Binder mutations against a phage coil containing protein

The target is the coil containing protein from unclassified Caudoviricetes.

Target sequence: MIPIGIKLMEDYTDNLRNRLEALEKQEVLVGVTEQEGIHEPSGMSYVDLLKLHSAGVPSMNIPSRDVAEWTLLTYTKHKELKQDLTKYLDHIDRRQPPVPTKEVVKRWSESMWRQGYDMFGNLNYLEGNAERTIDLKGFDSPLIETGSLRDSWSIYINGVKVK

Starting minibinder: MDREAAEELRDLWEEFAEALFELIVEKMREQYEKSKRKTYFALFLASVDVRDVIDRFLERLERLIKRYREEEE

In silico complex, binder last:
Amino acid sequence: MIPIGIKLMEDYTDNLRNRLEALEKQEVLVGVTEQEGIHEPSGMSYVDLLKLHSAGVPSMNIPSRDVAEWTLLTYTKHKELKQDLTKYLDHIDRRQPPVPTKEVVKRWSESMWRQGYDMFGNLNYLEGNAERTIDLKGFDSPLIETGSLRDSWSIYINGVKVK
Amino acid sequence: MDREAAEELRDLWEEFAEALFELIVEKMREQYEKSKRKTYFALFLASVDVRDVIDRFLERLERLIKRYREEEE
């Protein structure tokens, strides 16, 4: 290990602050926004459609399913994301170039997006990870196609749709 | 000794990364709960709270460096 001196410690501190500031300024959204538009068969926006499914409509046999909340609360990849953050901020070992901010943001957003995407109609995920079992007949309501709502699940980075 | 110091520094760094990650997740949850839409969540929102985590890490780092300087004597 390279001995820690005052100059090295000052450079490390400045690098840490700069990298955290760069990360903090990234605007990353995962989910369904107004930009996804209208679900043609129902005439509802995809935003409103997802909200309807998040709240559920018992009279129409639509169970409550909050994909965004469950994705946020039930990380299965959080250990890998912590390791990525460690590599992004760690510059003690200068034999490797620092991880670019955009690469960390891309990896995190894609990982979180994938987990949410898989929760739409993914029977194996629901059976394997969740104490929650849903009635698939209720989810197959003719008001909502699983594929089209699931396909509205998006990633925006700094206002640009990337998935 | 240099090897032991490097391992302690890495352990300190991993504790910091854990604390920072947990703060980021907490902030994302707060923003989601305040959102009227609740159809998306934001990663990496601006947070003043990050400064406290940074300051604690830097204080611990400084103590670690001072300790190893004393042991070399």

All structures and binding outcomes here are predictions, with no experimental measurements behind them.

The first mutant changes binder leucine 61 to glycine and ranks about the same as the start, which remains the parent sequence. In helix 2, Leu61 has no steady target contact and Gly61 only grazes target Met9, so the interface appears to lose little.

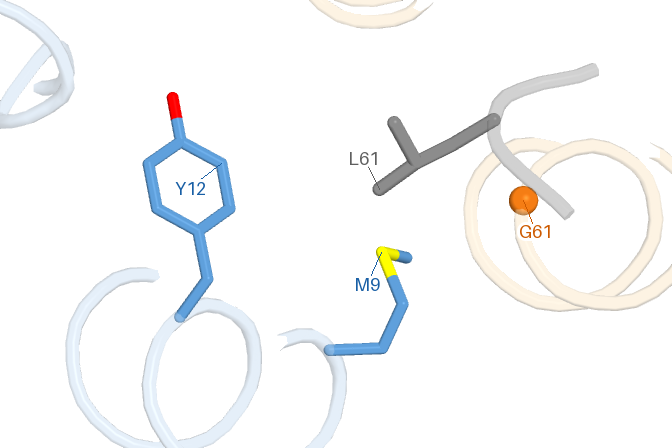
Leucine 61 to glycine near target Met9 and Tyr12, with the old side chain gray, the new one orange and target residues blue. Throughout, dashed lines are the polar contacts of just the one model drawn; the text goes by what most predictions agree on, which may be fewer bonds.

Arginine 69 to glutamate leaves predicted binding unchanged and is not kept. Glu69 hydrogen bonds to the backbone of target Gly5, where the helix 2 arginine has no steady partner, but binder Met28 loses target Leu72.

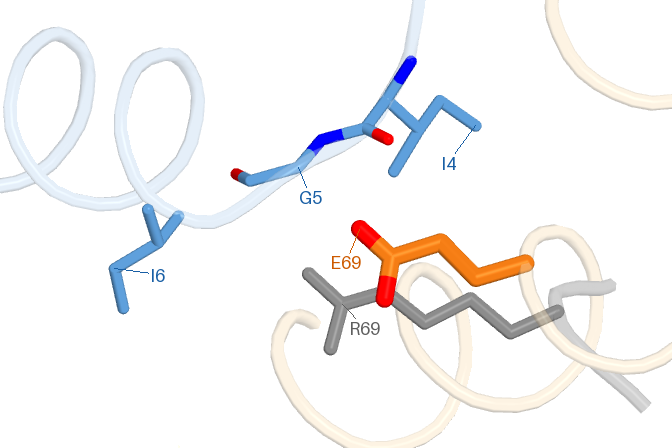
Arginine 69 to glutamate, with target Ile4, Gly5 and Ile6.

Tyrosine 32 to asparagine with lysine 38 to tyrosine ranks worse and is discarded. In the parent sequence, Tyr32 of helix 1 hydrogen bonds to target Asp66 and lies against Ala68, Glu69 and Leu72, while the binder's loop residue Lys38 makes only slight contact. The mutant cannot be placed reliably on the target. Losing the Tyr32 ring is a plausible cause, but neither mutation is tested alone.

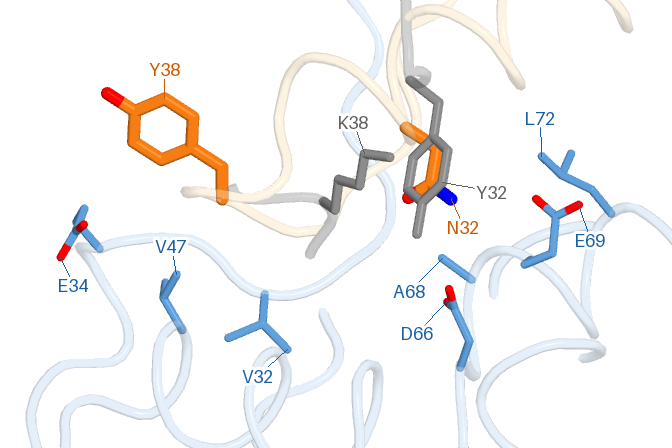
Tyrosine 32 to asparagine and lysine 38 to tyrosine, with target Asp66, Ala68, Glu69 and Leu72.

Phenylalanine 21 to histidine with isoleucine 65 to arginine ties with the parent sequence, which stays. His21 holds target Leu81 and Lys82 but gives up Trp108. Arg65 reaches target Ile6, Met9 and Glu10, which Ile65 does not, so a loss and a gain may cancel.

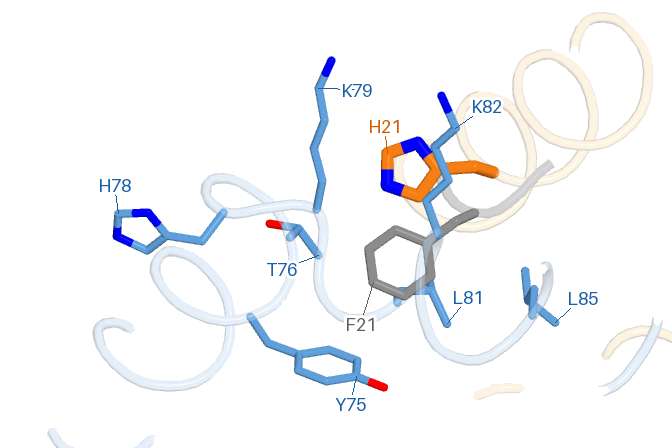
Phenylalanine 21 to histidine, with target Leu81, Lys82 and Leu85.

Leucine 20 to methionine with arginine 37 to phenylalanine is neutral in silico, and neither is retained. Binder Met20 loses target Leu20 and only brushes Leu85. In the loop, Phe37 rests against target Glu34, Val47 and Lys51, giving up a salt bridge to Glu34 but also removing a like charge near Lys51.

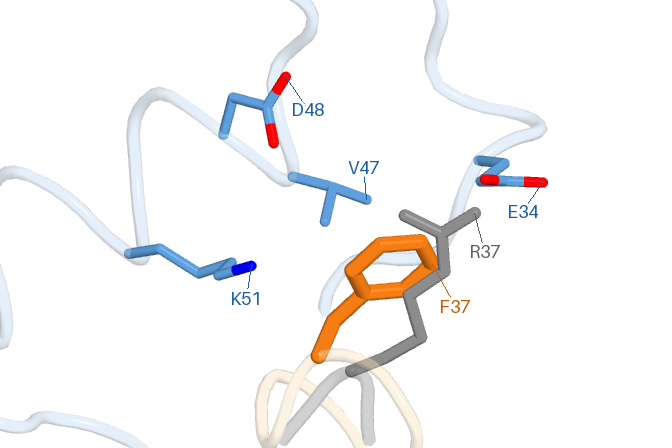
Arginine 37 to phenylalanine, with target Glu34, Val47 and Lys51.

Arginine 10 to serine does not move the ranking, and the parent sequence stands. Neither side chain steadily engages the target from this position in helix 1.

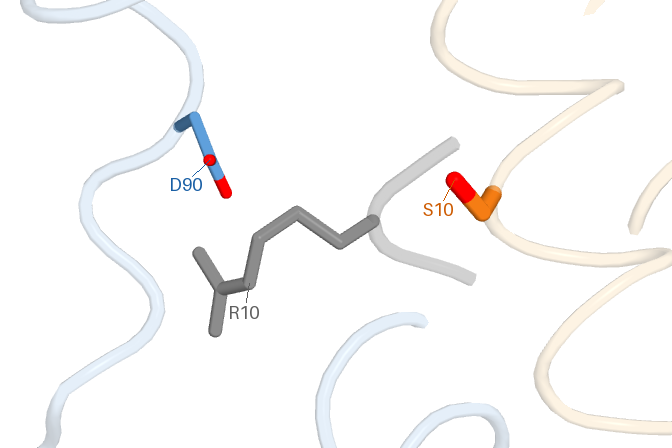
Arginine 10 to serine, with target Asp90.

Methionine 28 to isoleucine with leucine 45 to histidine is about as likely to bind as the parent sequence, by the model, and is set aside. Ile28 preserves the nonpolar contact with target Leu72. His45 only skims target Glu24, Gln26 and Glu27, much as the leucine skims Glu24.

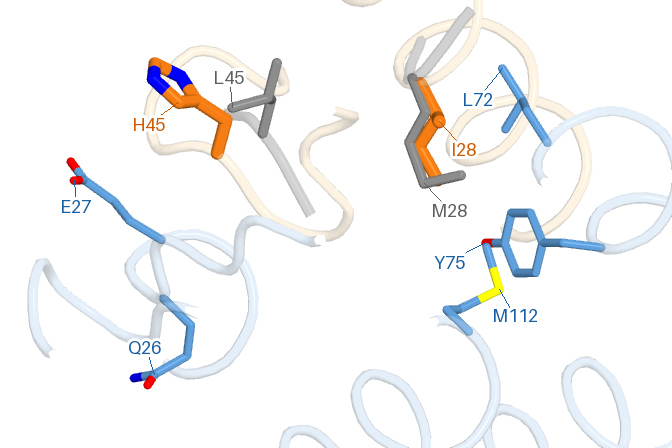
Methionine 28 to isoleucine and leucine 45 to histidine, with target Gln26, Glu27 and Leu72.

Phenylalanine 41 to isoleucine is predicted to improve binding and becomes the parent sequence. This binder strand residue keeps its backbone hydrogen bond with target Val30. The ring contacts target Val30, Ala68, Thr71, Met112 and Trp153, whereas isoleucine contacts Thr71 and Leu72. Elsewhere, binder Met28 gains target Tyr75 and binder Phe44 gains target Leu29, while binder Tyr32 loses its bond to target Asp66. A compact, beta-branched side chain suits a strand and may let its neighbors settle closer.

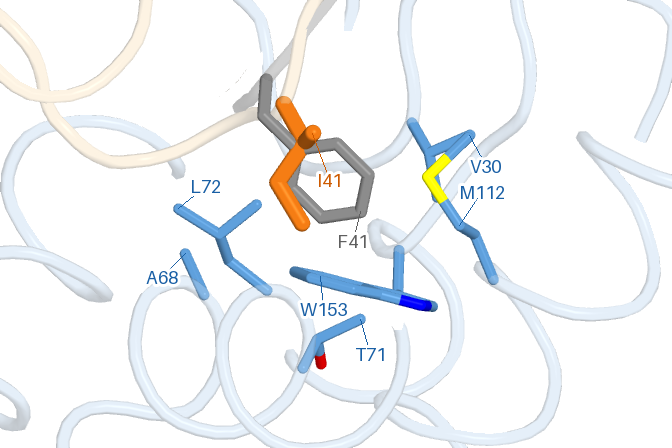
Phenylalanine 41 to isoleucine, with target Val30, Thr71, Leu72 and Trp153.

Arginine 37 to lysine ranks level with the new parent sequence and is not adopted. The loop's salt bridge moves from target Glu34 to Asp48 while a positive charge stays near target Lys51, so the electrostatic balance is probably similar.

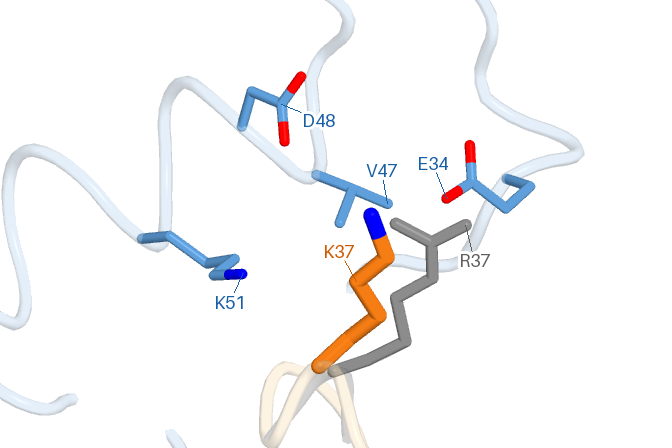
Arginine 37 to lysine, with target Glu34, Asp48 and Lys51.

Phenylalanine 16 to arginine is predicted to impair binding and is dropped. Phe16, in helix 1, only lightly touches target Leu89. Arg16 finds no steady partner, and binder Trp13 loses target Ile92, though other contacts form. A charge probably sits poorly beside this nonpolar patch.

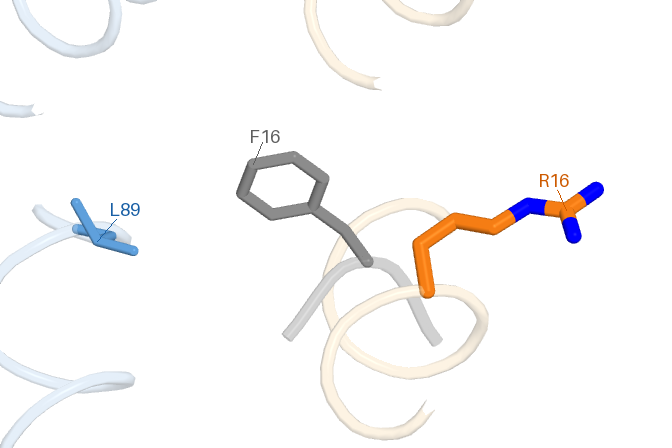
Phenylalanine 16 to arginine, with target Leu89.

Tryptophan 13 to isoleucine with phenylalanine 21 to threonine outperforms the parent sequence in silico, and both are carried forward. Ile13 keeps target Tyr12, Leu89, Asp90 and Ile92 while releasing Leu16 and Thr86, and Thr21 keeps target Leu81 and Lys82. Binder Arg10, Phe16 and Ala17 now meet target Asp90, Leu89 and Thr86, respectively. Smaller side chains may seat helix 1 more evenly, though the credit cannot be split between the mutations.

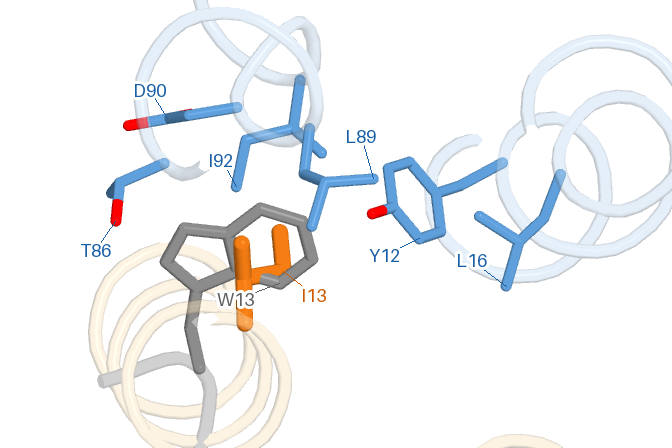
Tryptophan 13 to isoleucine, with target Tyr12, Leu89, Asp90 and Ile92.

Alanine 42 to aspartate with isoleucine 54 to leucine has no clear predicted effect, so the parent sequence stays. Asp42 firms up the strand's slight contact with target Leu29, and Leu54 meets target Leu20 just as isoleucine does. Helix 1 gains some contacts and loses others.

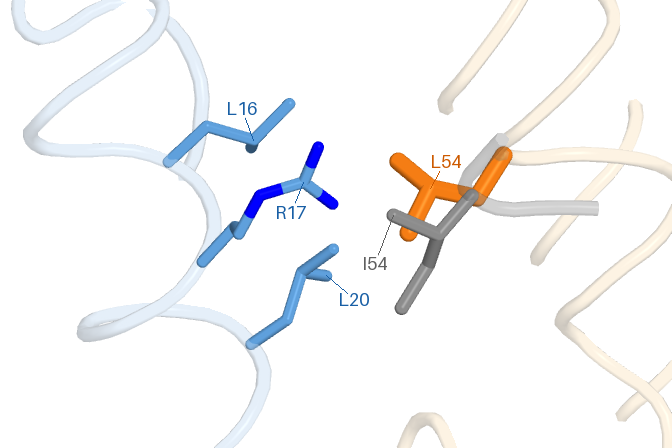
Isoleucine 54 to leucine, with target Leu16, Arg17 and Leu20.

Isoleucine 41 to arginine is predicted to destabilize the complex severely and is rejected. In the current parent sequence, Ile41 nestles among target Ala68, Thr71, Leu72 and Met112. Arg41 instead forms a salt bridge with target Asp66, the backbone bond to target Val30 disappears, and the binder shifts. The largely nonpolar site apparently cannot house a long, charged side chain.

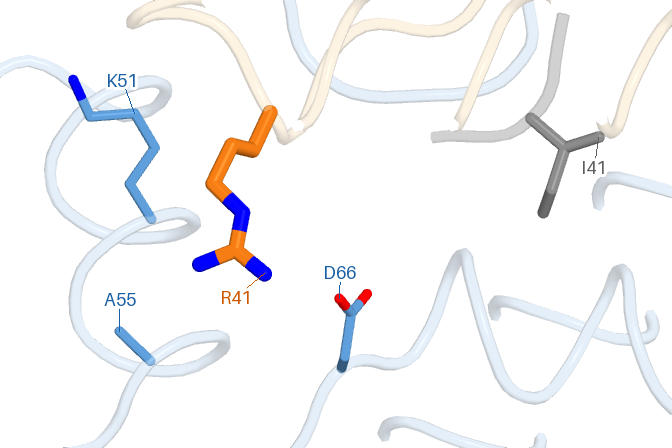
Isoleucine 41 to arginine, with the old binder laid onto the new pose near target Lys51, Ala55 and Asp66.

Phenylalanine 57 to histidine with leucine 61 to valine ranks better and becomes the parent sequence. His57 gives up target Leu16 but stays against Tyr12 and adds a hydrogen bond to it. Binder position 61, by now touching target Met9 and Thr13, switches to Tyr12 as valine. Helix 2 thus offers this tyrosine both packing and a polar partner, which may explain the pair's advantage.

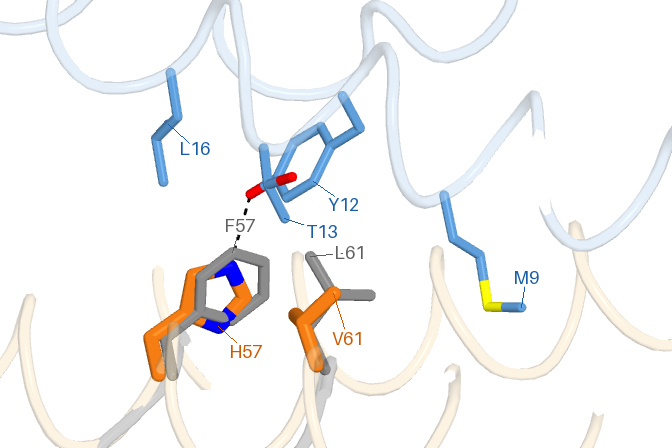
Phenylalanine 57 to histidine and leucine 61 to valine, with target Met9, Tyr12, Thr13 and Leu16.

Leucine 9 to phenylalanine with lysine 38 to glycine is less likely to bind, by the model, and is not kept. Like leucine, Phe9 contacts target Met9, Tyr12 and Ile92, and binder position 38 remains marginal. However, binder Asp2, Ala5 and Arg10 lose their packing against target Ile4, Gly5 and Asp90. The larger ring may displace the start of helix 1, or glycine may loosen the loop.

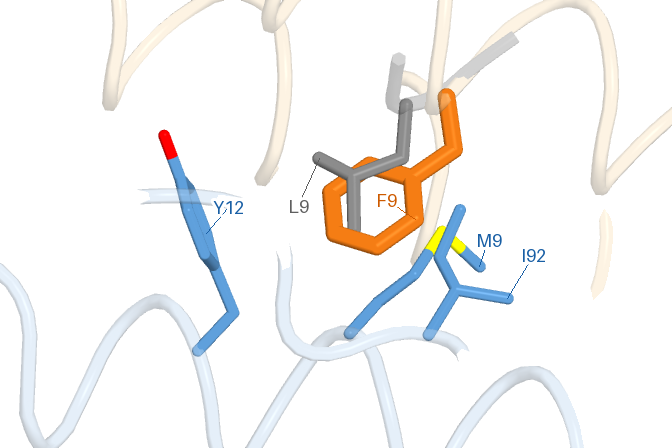
Leucine 9 to phenylalanine, with target Met9, Tyr12 and Ile92.

Leucine 20 to tryptophan with tyrosine 68 to valine underperforms in silico, leaving the parent sequence in place. Trp20 adds target Leu20 and Leu23 to the existing Leu85 contact, and Val68 retains target Ile6 and Met9. Binder Asp2, Ala5 and Arg10 again lose packing, so local gains may come at the expense of overall fit. Either mutation could be responsible.

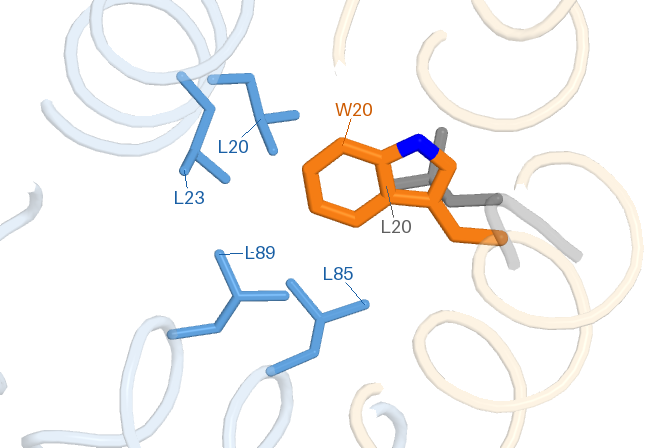
Binder leucine 20 to tryptophan, with target Leu20, Leu23 and Leu85.

Leucine 43 to tyrosine is predicted to impair binding and is discarded. Tyr43 keeps the strand's backbone bond to target Val28 and its contact with Trp108, and adds packing against Val28. Binder Met28 loses target Tyr75, but that also happens in neutral mutants, so the contacts do not explain this result.

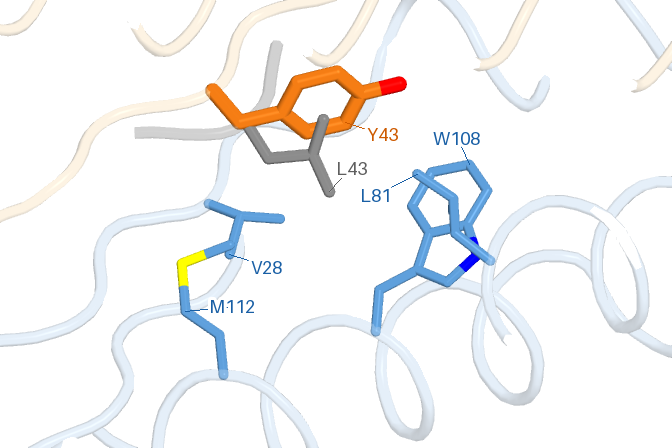
Leucine 43 to tyrosine, with target Val28 and Trp108.

Leucine 9 to arginine with leucine 58 to arginine ranks far worse and is rejected. Arg9 still lies against target Met9, Tyr12 and Ile92, but brings a charge among them, while Arg58 abandons target Leu16. Binder Arg10 also loses its salt bridge to target Asp90. Charging two nonpolar positions is the likely cost, in unknown shares.

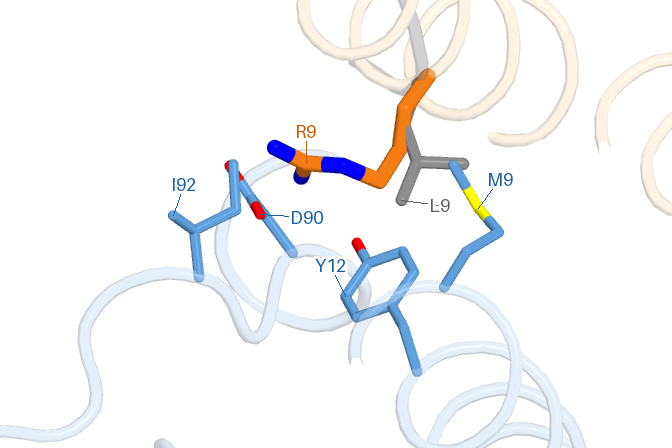
Leucine 9 to arginine, with target Met9, Tyr12, Asp90 and Ile92.

The best design combines tryptophan 13 to isoleucine, phenylalanine 21 to threonine, phenylalanine 41 to isoleucine, phenylalanine 57 to histidine and leucine 61 to valine. It ranks far better than the start, and its interface is predicted with confidence.

Final sequence: MDREAAEELRDLIEEFAEALTELIVEKMREQYEKSKRKTYIALFLASVDVRDVIDRHLERVERLIKRYREEEE

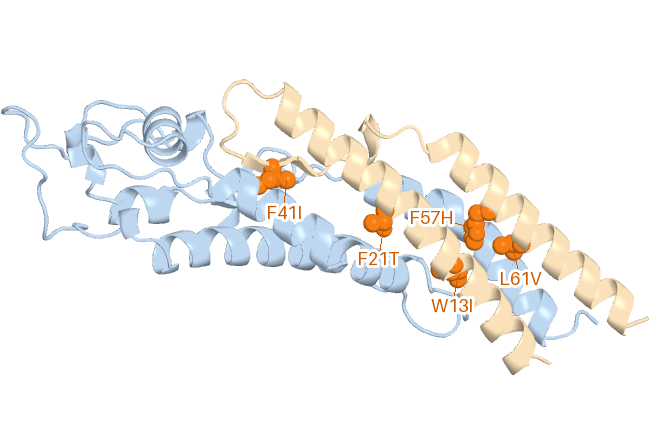
The final complex, with the target pale blue, the binder pale orange and side chains that differ from the start as orange spheres.

The predictions favor a binder whose backbone at positions 39, 41 and 43 pairs with target Val32, Val30 and Val28, with isoleucine at 41 and leucine at 43 preferred over the aromatics tried. On helix 1, they favor moderately sized Leu9, Ile13, Leu20 and Thr21 along the surface formed by target Tyr12, Leu81, Leu85, Leu89 and Ile92, while retaining the rings of binder Phe16 and probably Tyr32. On helix 2, they favor His57 and Val61 together against target Tyr12, with a nonpolar Leu58 facing target Leu16.

Binder position 37 tolerates both charged and aromatic side chains in these models. The main thing to avoid is arginine on the binder's nonpolar face, at 41, at 16, or at 9 and 58 together. Extra bulk at 9 and 20 is also suspect, though tested only in pairs: a side chain that touches more of this target does not necessarily improve predicted binding.